# A nanobody interface on ribosome-binding factor A

The surface covered by this nanobody runs from a helix, through the adjoining loop, onto two strands of ribosome-binding factor A from Chrysiogenaceae. A prediction model supplies every structure and outcome described here, and none comes from an assay.

Target sequence: MSIRTEKVNSLVLQTLSQIIQKEIPLDYGLVNVNSVQTSGDLSMAKVYYGVLGSEDQVAMAIDYIDQHSRSLQHLLNQQLRHMKTVPKLRFIFDQGSEHSVRIARILDELKNKEED

Starting nanobody: QVQLQESGGGLVQAGGSLRLSCAASGRTSSLYDAGWFRQAPGKEREFVAAIRSSGGSTNYADSVKGRFTISRDNAKNTVYLQMNSLKPEDTAVYYCAAVMEYSDGRLQYYWGQGTQVTVSS

Co-folded model of the target and the binder:
């Protein structure tokens, strides 16, 4: 991993964490960015996040981030407009957070419905 | 090495009150979003309450609404849980979790070691 990619990872993580804390209501529990992995050409970044809350809150937070990923991308682009390229974000729920089998089942059901 | 430390747990009679505190040990940046969780024997850890780093917005589990109050003192870098009208069902180990910075500027949740709350009938 290059020094350039590591700097972008840290900048995106720091900036996005502050955006999330400001924009996502606590009704969705406590959302945290665990890590950011930017591609070598800086075109895309995987954002691994976790959620601390009740089972229902975790499911709602995952859905909220999926529905608002473009808005979060826009806010990141605004704060990082000094960069030549701001990577496109891909949000990935980190199952190492506190979850139950019930949360995993609910997420699977939501994915199946959206594919329809 | 940053750790969260809970205090204020103990034994109390039903109907009584306790105040839990959670503070960072060692050198830290400010606490960001924070919350309390609890785990009774043989059960999964469950959410109790959360508080936003700015603005003071709060959220509570239904089972504690109206009885528990989460608050913070940013000058002391401390988060509190005031527990009133305690019931035997509130008996659990209570854990604090808070977002804090890594040394490299990344934000992550840190967990405390837990404090026992026992409510006798």
């Amino acid at each position: 991993m290059s020094i350039r990619t590591e700097k972008v990872n840290s900048l995106v993580l720091q900036t996005l964490s502050q955006i999330i804390q400001k924009e996502i209501p606590l009704d969705y529990g406590l959302v945290n960015v665990n890590s950011v992995q930017t591609s070598g050409d800086l075109s895309m970044a995987k954002v691994y996040y976790g959620v601390l809350g009740s089972e229902d809150q975790v499911a709602m937070a995952i859905d909220y981030i999926d529905q608002h990923s473009r808005s979060l991308q826009h806010l990141l682009n605004q704060q990082l407009r000094h960069m030549k390229t701001v990577p496109k974000l891909r949000f990935i729920f980190d199952q190492g957070s506190e979850h139950s089998v019930r949360i995993a089942r609910i997420l699977d059901e939501l994915k199946n419905k959206e594919e329809d | 090495q940053v750790q969260l430390q809970e205090s204020g747990g103990g034994l109390v009679q039903a109907g009584g009150s306790l105040r839990l505190s959670c503070a960072a040990s060692g050198r830290t940046s400010s606490l960001y979003d924070a919350g309390w969780f609890r785990q009774a024997p043989g059960k999964e850890r469950e959410f109790v309450a959360a508080i936003r780093s700015s603005g003071g917005s709060t959220n509570y589990a239904d089972s504690v609404k109206g009885r528990f109050t989460i608050s913070r003192d940013n000058a002391k870098n401390t988060v509190y849980l005031q527990m009133n009208s305690l019931k035997p069902e509130d008996t659990a180990v209570y854990y604090c979790a808070a977002v804090m910075e890594y040394s490299d500027g990344r934000l992550q949740y840190y967990w405390g070691q837990g404090t026992q709350v026992t409510v006798s009938s």

Residues are numbered sequentially along each chain, without an antibody numbering scheme. Each design introduces substitutions into the reference, the best nanobody so far, and is compared with it.

## CDR1 and CDR2 at the helix and loop

The first design is D33->E/R52->G. The binder's D33, in CDR1, rests against target Q21. Its R52, in CDR2, hydrogen-bonds to the backbone of target Q21 and I24 and packs against Q21 and L26. Computed binding goes down sharply, and the model cannot place the binder with confidence. Glycine has no side chain to supply arginine's bonds, although the glutamate may share the blame.

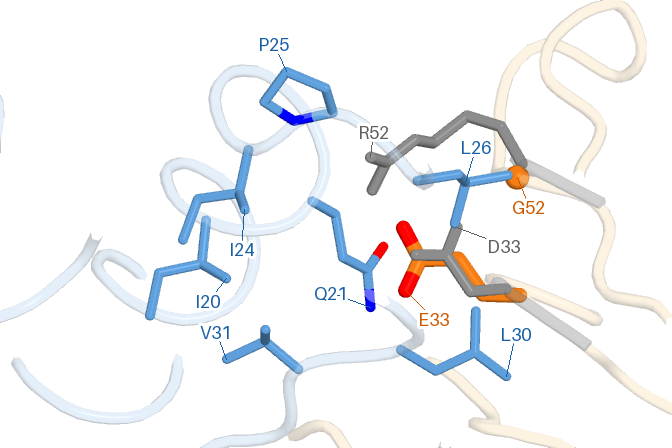
R52->G/D33->E is overlaid on the reference pose near target Q21, I24 and L26, with old side chains gray, new ones orange and target residues blue. Only one of the repeated predictions is pictured each time, with dashes for its possible hydrogen bonds; the text counts only contacts that most of the models share.

R52->Y/G105->M replaces the same arginine along with a CDR3 glycine that grazes target L13 and Q14. The result is a steep drop in computed binding, with no reliable pose. Tyrosine probably cannot reproduce arginine's hydrogen bonds, but its effect is inseparable from the methionine's.

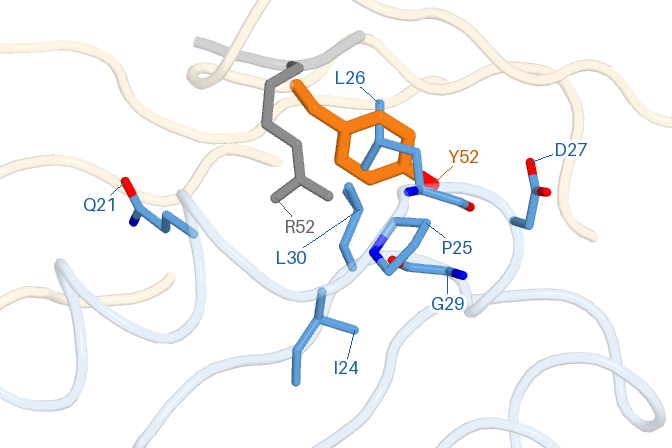
R52->Y is overlaid on the reference pose beside target Q21, I24 and L26.

Y32->L/A34->L/Q108->E alters three binder residues that lightly touch target Q21, L30 and N32, respectively. Computed binding goes down and the placement becomes uncertain. Such marginal contacts do not explain the loss.

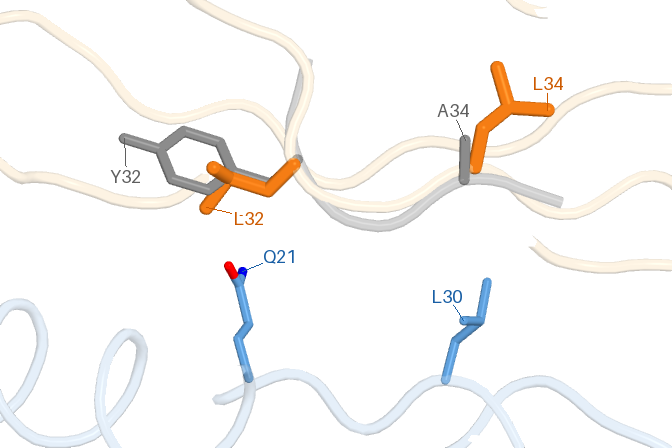
Y32->L/A34->L is overlaid on the reference pose near target Q21 and L30.

R52->L, made alone, replaces the side chain bonded to the backbone of target Q21 and I24. Computed binding falls far below the reference, leaving no dependable pose. Leucine offers nonpolar surface but no side-chain hydrogen-bond donor, which suggests that packing beside target L26 is insufficient here.

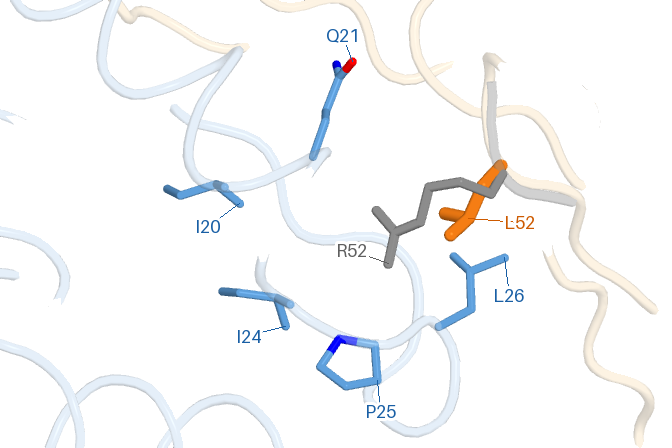
R52->L is overlaid on the reference pose next to target Q21, I24 and L26.

## The CDRs across the helix and strands

L107->I changes a CDR3 residue that brushes target L13, S17, N32 and V33. Computed binding goes down by a large margin, and no pose is convincing. The two side chains are isomers, so shape is the likely cause: isoleucine branches closer to the backbone and may fit poorly between helix and strand.

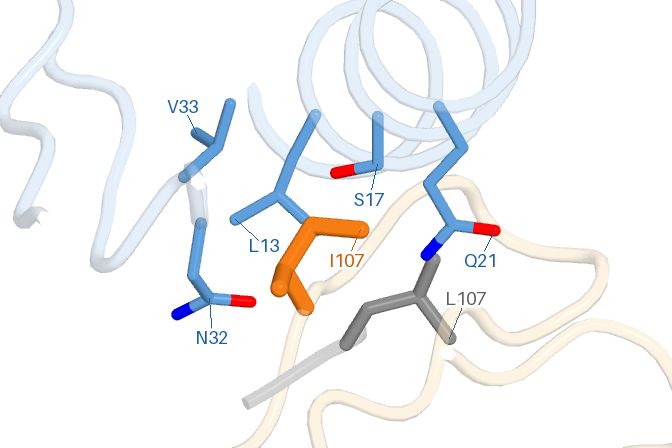
L107->I is overlaid on the reference pose among target L13, S17, N32 and V33.

R52->I/G105->T removes both the arginine bonded to the target backbone and the glycine near target L13 and Q14. A large fall in computed binding follows, with the pose unresolved. Isoleucine lacks side-chain donors just as leucine does, though threonine could add to the cost.

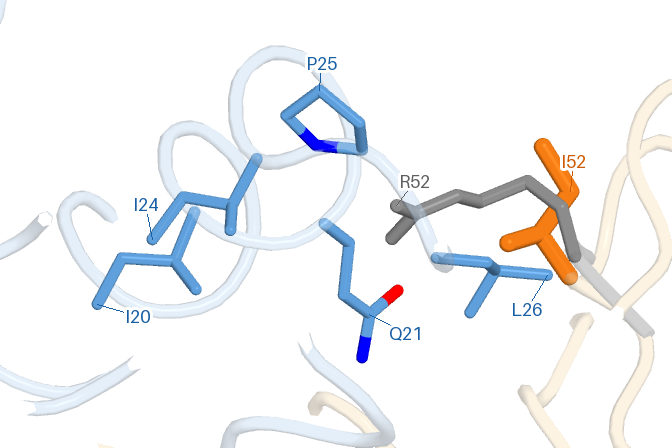
R52->I is overlaid on the reference pose by target Q21, I24 and L26.

In Y32->H/G35->L, the original CDR1 residues make only glancing contact with target Q21 and L30, respectively. Computed binding drops heavily, and the model settles on no clear pose. Leucine may crowd the space that glycine leaves, but neither substitution is tested alone.

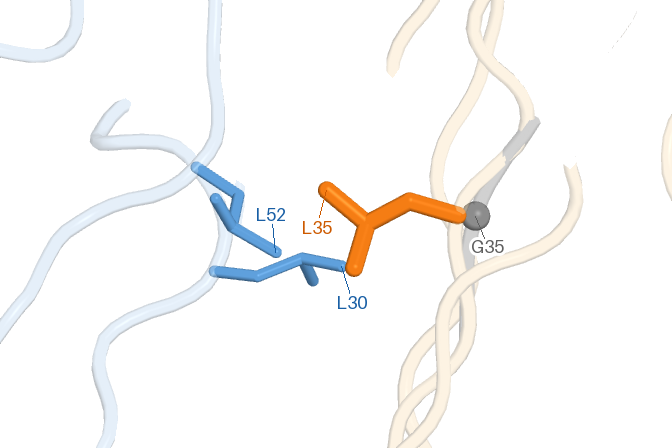
G35->L is overlaid on the reference pose near target L30 and L52.

R52->K/S103->P/Q108->F replaces the backbone-bonding arginine, a CDR3 serine without steady target contact, and a glutamine that skims target N32. Computed binding goes down, with no trustworthy placement. Lysine preserves the charge but may not bridge two backbone sites as arginine's broad guanidinium group can; the other substitutions cloud this reading.

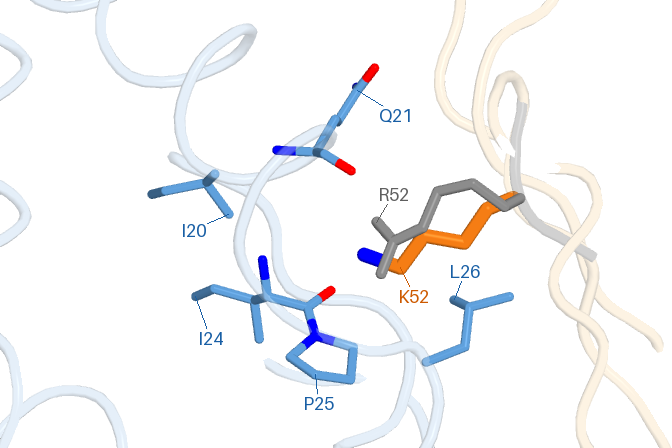
R52->K is overlaid on the reference pose beside target Q21, I24 and L26.

A34->L/Y102->E/Y109->F comes next. The binder's A34 grazes target L30, and Y102 has no consistent contact. Y109, in CDR3, hydrogen-bonds to the backbone of target L30 and packs against L30, V31, N32 and L52. Computed binding goes up, and this design becomes the reference. Binder F109 gives up the hydrogen bond but keeps the packing and extends it to target G50 and V51, while binder L34 and E102 make no steady contact. A ring without a hydroxyl plausibly suits this largely nonpolar patch, although the gain belongs to the three substitutions together.

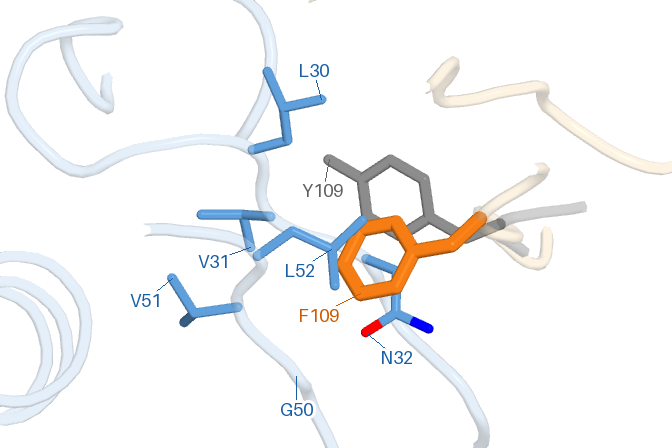
Y109->F is shown against target L30, V31, N32, G50, V51 and L52.

## CDR1 and CDR2 around target Q21 and L26

D33->H/R52->F/N59->Y changes three binder residues that now all lie against target L26. D33 also touches target L30, and R52 retains its bonds to the target backbone. Computed binding goes down steeply, without a confident pose. The rings may crowd one another, and phenylalanine cannot replace the arginine's hydrogen bonds.

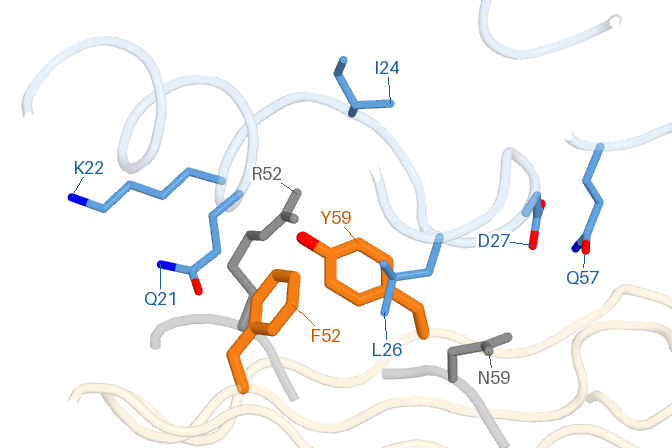
R52->F/N59->Y is shown near target Q21, I24, L26 and D27.

Y32->L is tested alone, on a CDR1 tyrosine that has no steady contact in the current reference. Computed binding rises, and the substitution is carried forward. The leucine packs against target Q21, perhaps because a smaller side chain sits more easily along the helix.

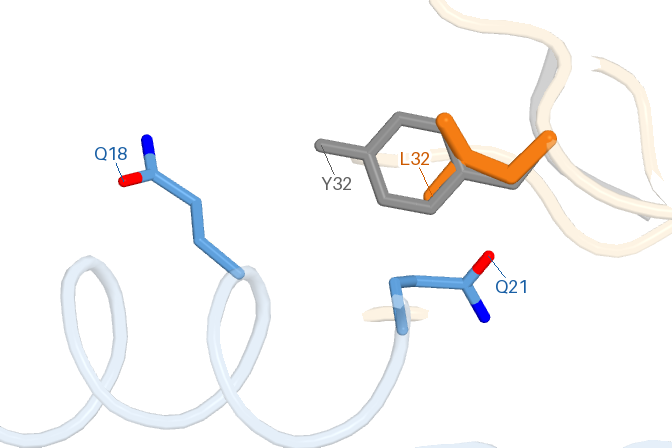
Y32->L is shown beside target Q18 and Q21.

R52->L returns in this new background, where the arginine still bonds to the backbone of target Q21 and I24 and touches L26. Computed binding again goes down sharply, and the pose is uncertain. The gains elsewhere apparently cannot compensate for the lost hydrogen bonds.

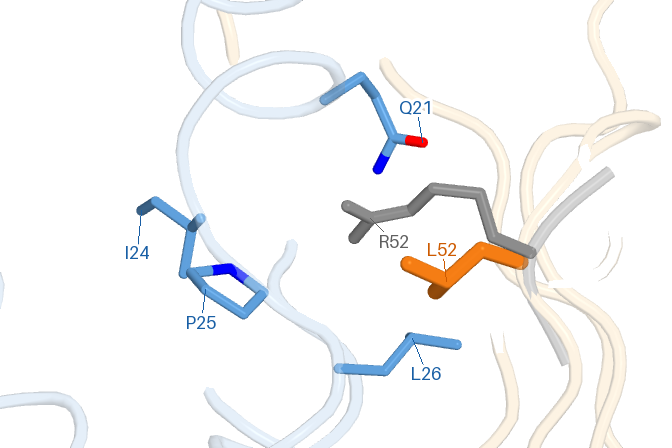
R52->L is overlaid on the updated reference pose near target Q21, I24 and L26.

## CDR3 along the strands and helix

V99->H replaces a CDR3 valine that packs against target L30. There is a large decline in computed binding. The pose shifts, and the histidine only skims target N32 and N34. Binder L32 leaves target Q21, binder G105 loses a backbone hydrogen bond to target S17, and binder R106 leaves target N34. A larger, polar ring probably cannot fill valine's place.

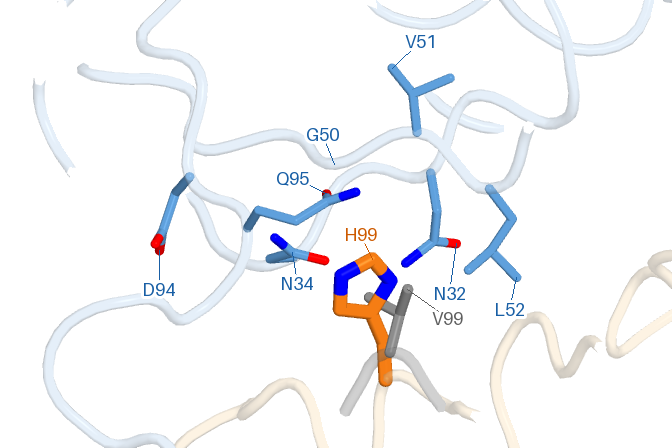
V99->H is shown near target N32 and N34, with the old binder overlaid on the new pose.

S103->G/G105->M alters a serine that grazes target Q14 and the glycine whose backbone bonds to target S17. Computed binding goes down markedly. Neither new residue holds a target contact. Binder V99 moves from target L30 to N32, and binder L32 and R106 part from target Q21 and L13, respectively. Glycine at 105 may permit a close approach to the helix, though added flexibility at 103 could also matter.

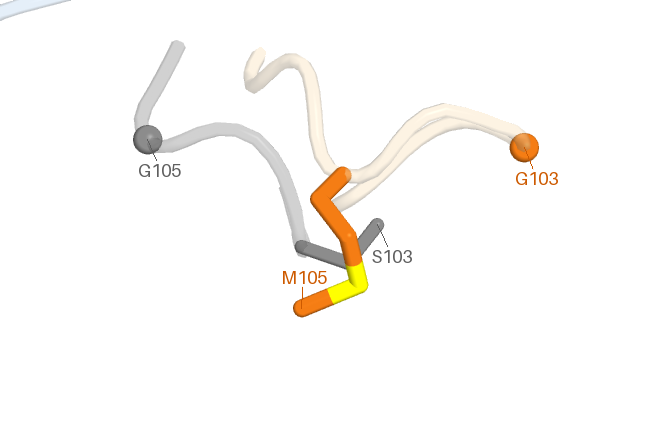
G105->M/S103->G is shown with the old binder overlaid on the new pose and no target residue close enough to draw.

L107->Y replaces a leucine that now packs against target S17, N32 and V33, with backbone hydrogen bonds to N32 and V33. Computed binding goes down. Tyrosine keeps the S17 contact and the N32 bond but loses the rest. Binder V99 gains target N32, while the binder's G105 bond to target S17 and R106 contact with target N34 disappear. Together with the isoleucine result, this suggests a site particular to leucine's shape.

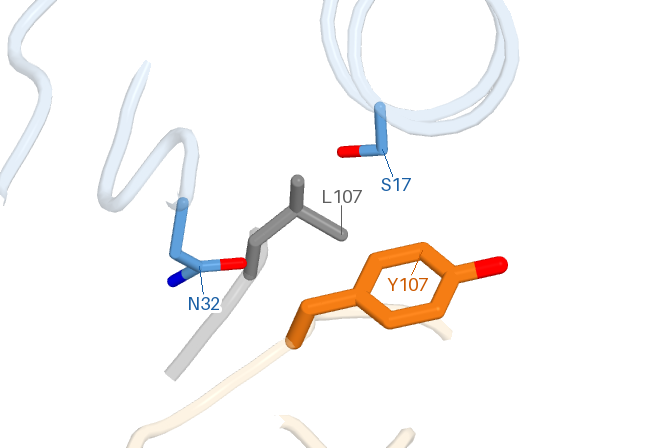
L107->Y is shown by target S17 and N32, with the old binder overlaid on the new pose.

S53->L/Q108->E changes a CDR2 serine with no steady contact and a CDR3 glutamine that brushes target N32 and N34. Computed binding goes up, and both substitutions are kept. The leucine makes no steady contact and the glutamate only grazes target N32, so the contacts leave the gain unexplained.

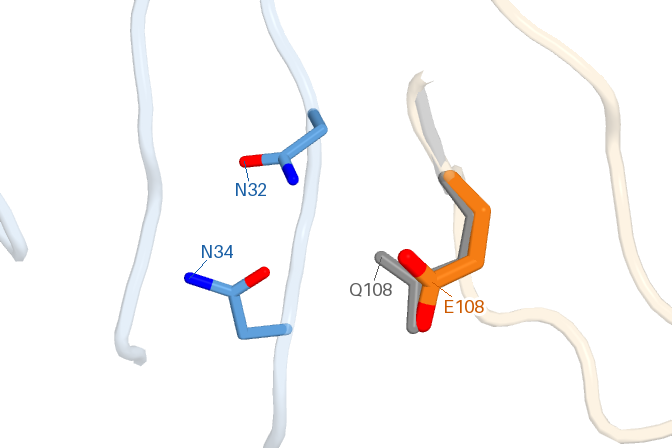
Q108->E is shown near target N32 and N34.

## The interface as a whole

This last design is the best overall, with a confidently modelled interface and computed binding far above the start. It carries Y32->L/A34->L/S53->L/Y102->E/Q108->E/Y109->F. Three of these, at 32, 34 and 108, lower computed binding when combined in the starting nanobody, so their effect appears to depend on context.

Final nanobody: QVQLQESGGGLVQAGGSLRLSCAASGRTSSLLDLGWFRQAPGKEREFVAAIRLSGGSTNYADSVKGRFTISRDNAKNTVYLQMNSLKPEDTAVYYCAAVMEESDGRLEFYWGQGTQVTVSS

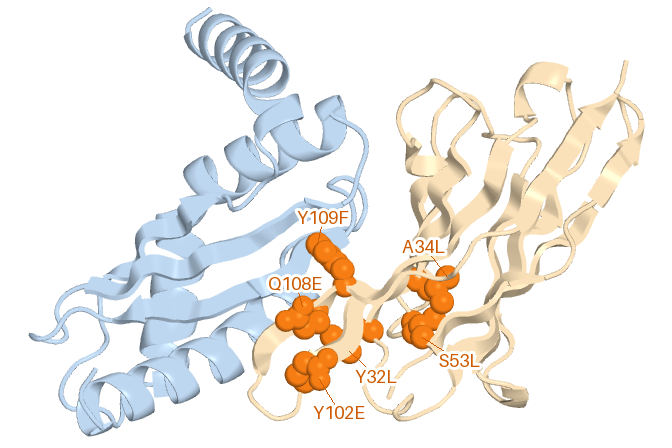
The final complex has the target in pale blue, the binder in pale orange and side chains that differ from the start as orange spheres.

The predictions favor a binder that joins polar contacts at the helix end to nonpolar packing on the strands. Binder position 52 calls for arginine, bonded to the backbone of target Q21 and I24, with binder D33 and N59 flanking target L26. Leucine is favored at binder position 32, against target Q21, and at 107, between target S17 and V33. A compact valine at 99 covers target L30, and glycine at 105 appears to suit the helix. Phenylalanine at 109, supported only in combination, spans the strands and shares target L52 with the binder's framework residues F37 and W111. The predictions argue against replacing binder R52, introducing histidine at 99, or exchanging leucine at 107 for isoleucine or tyrosine.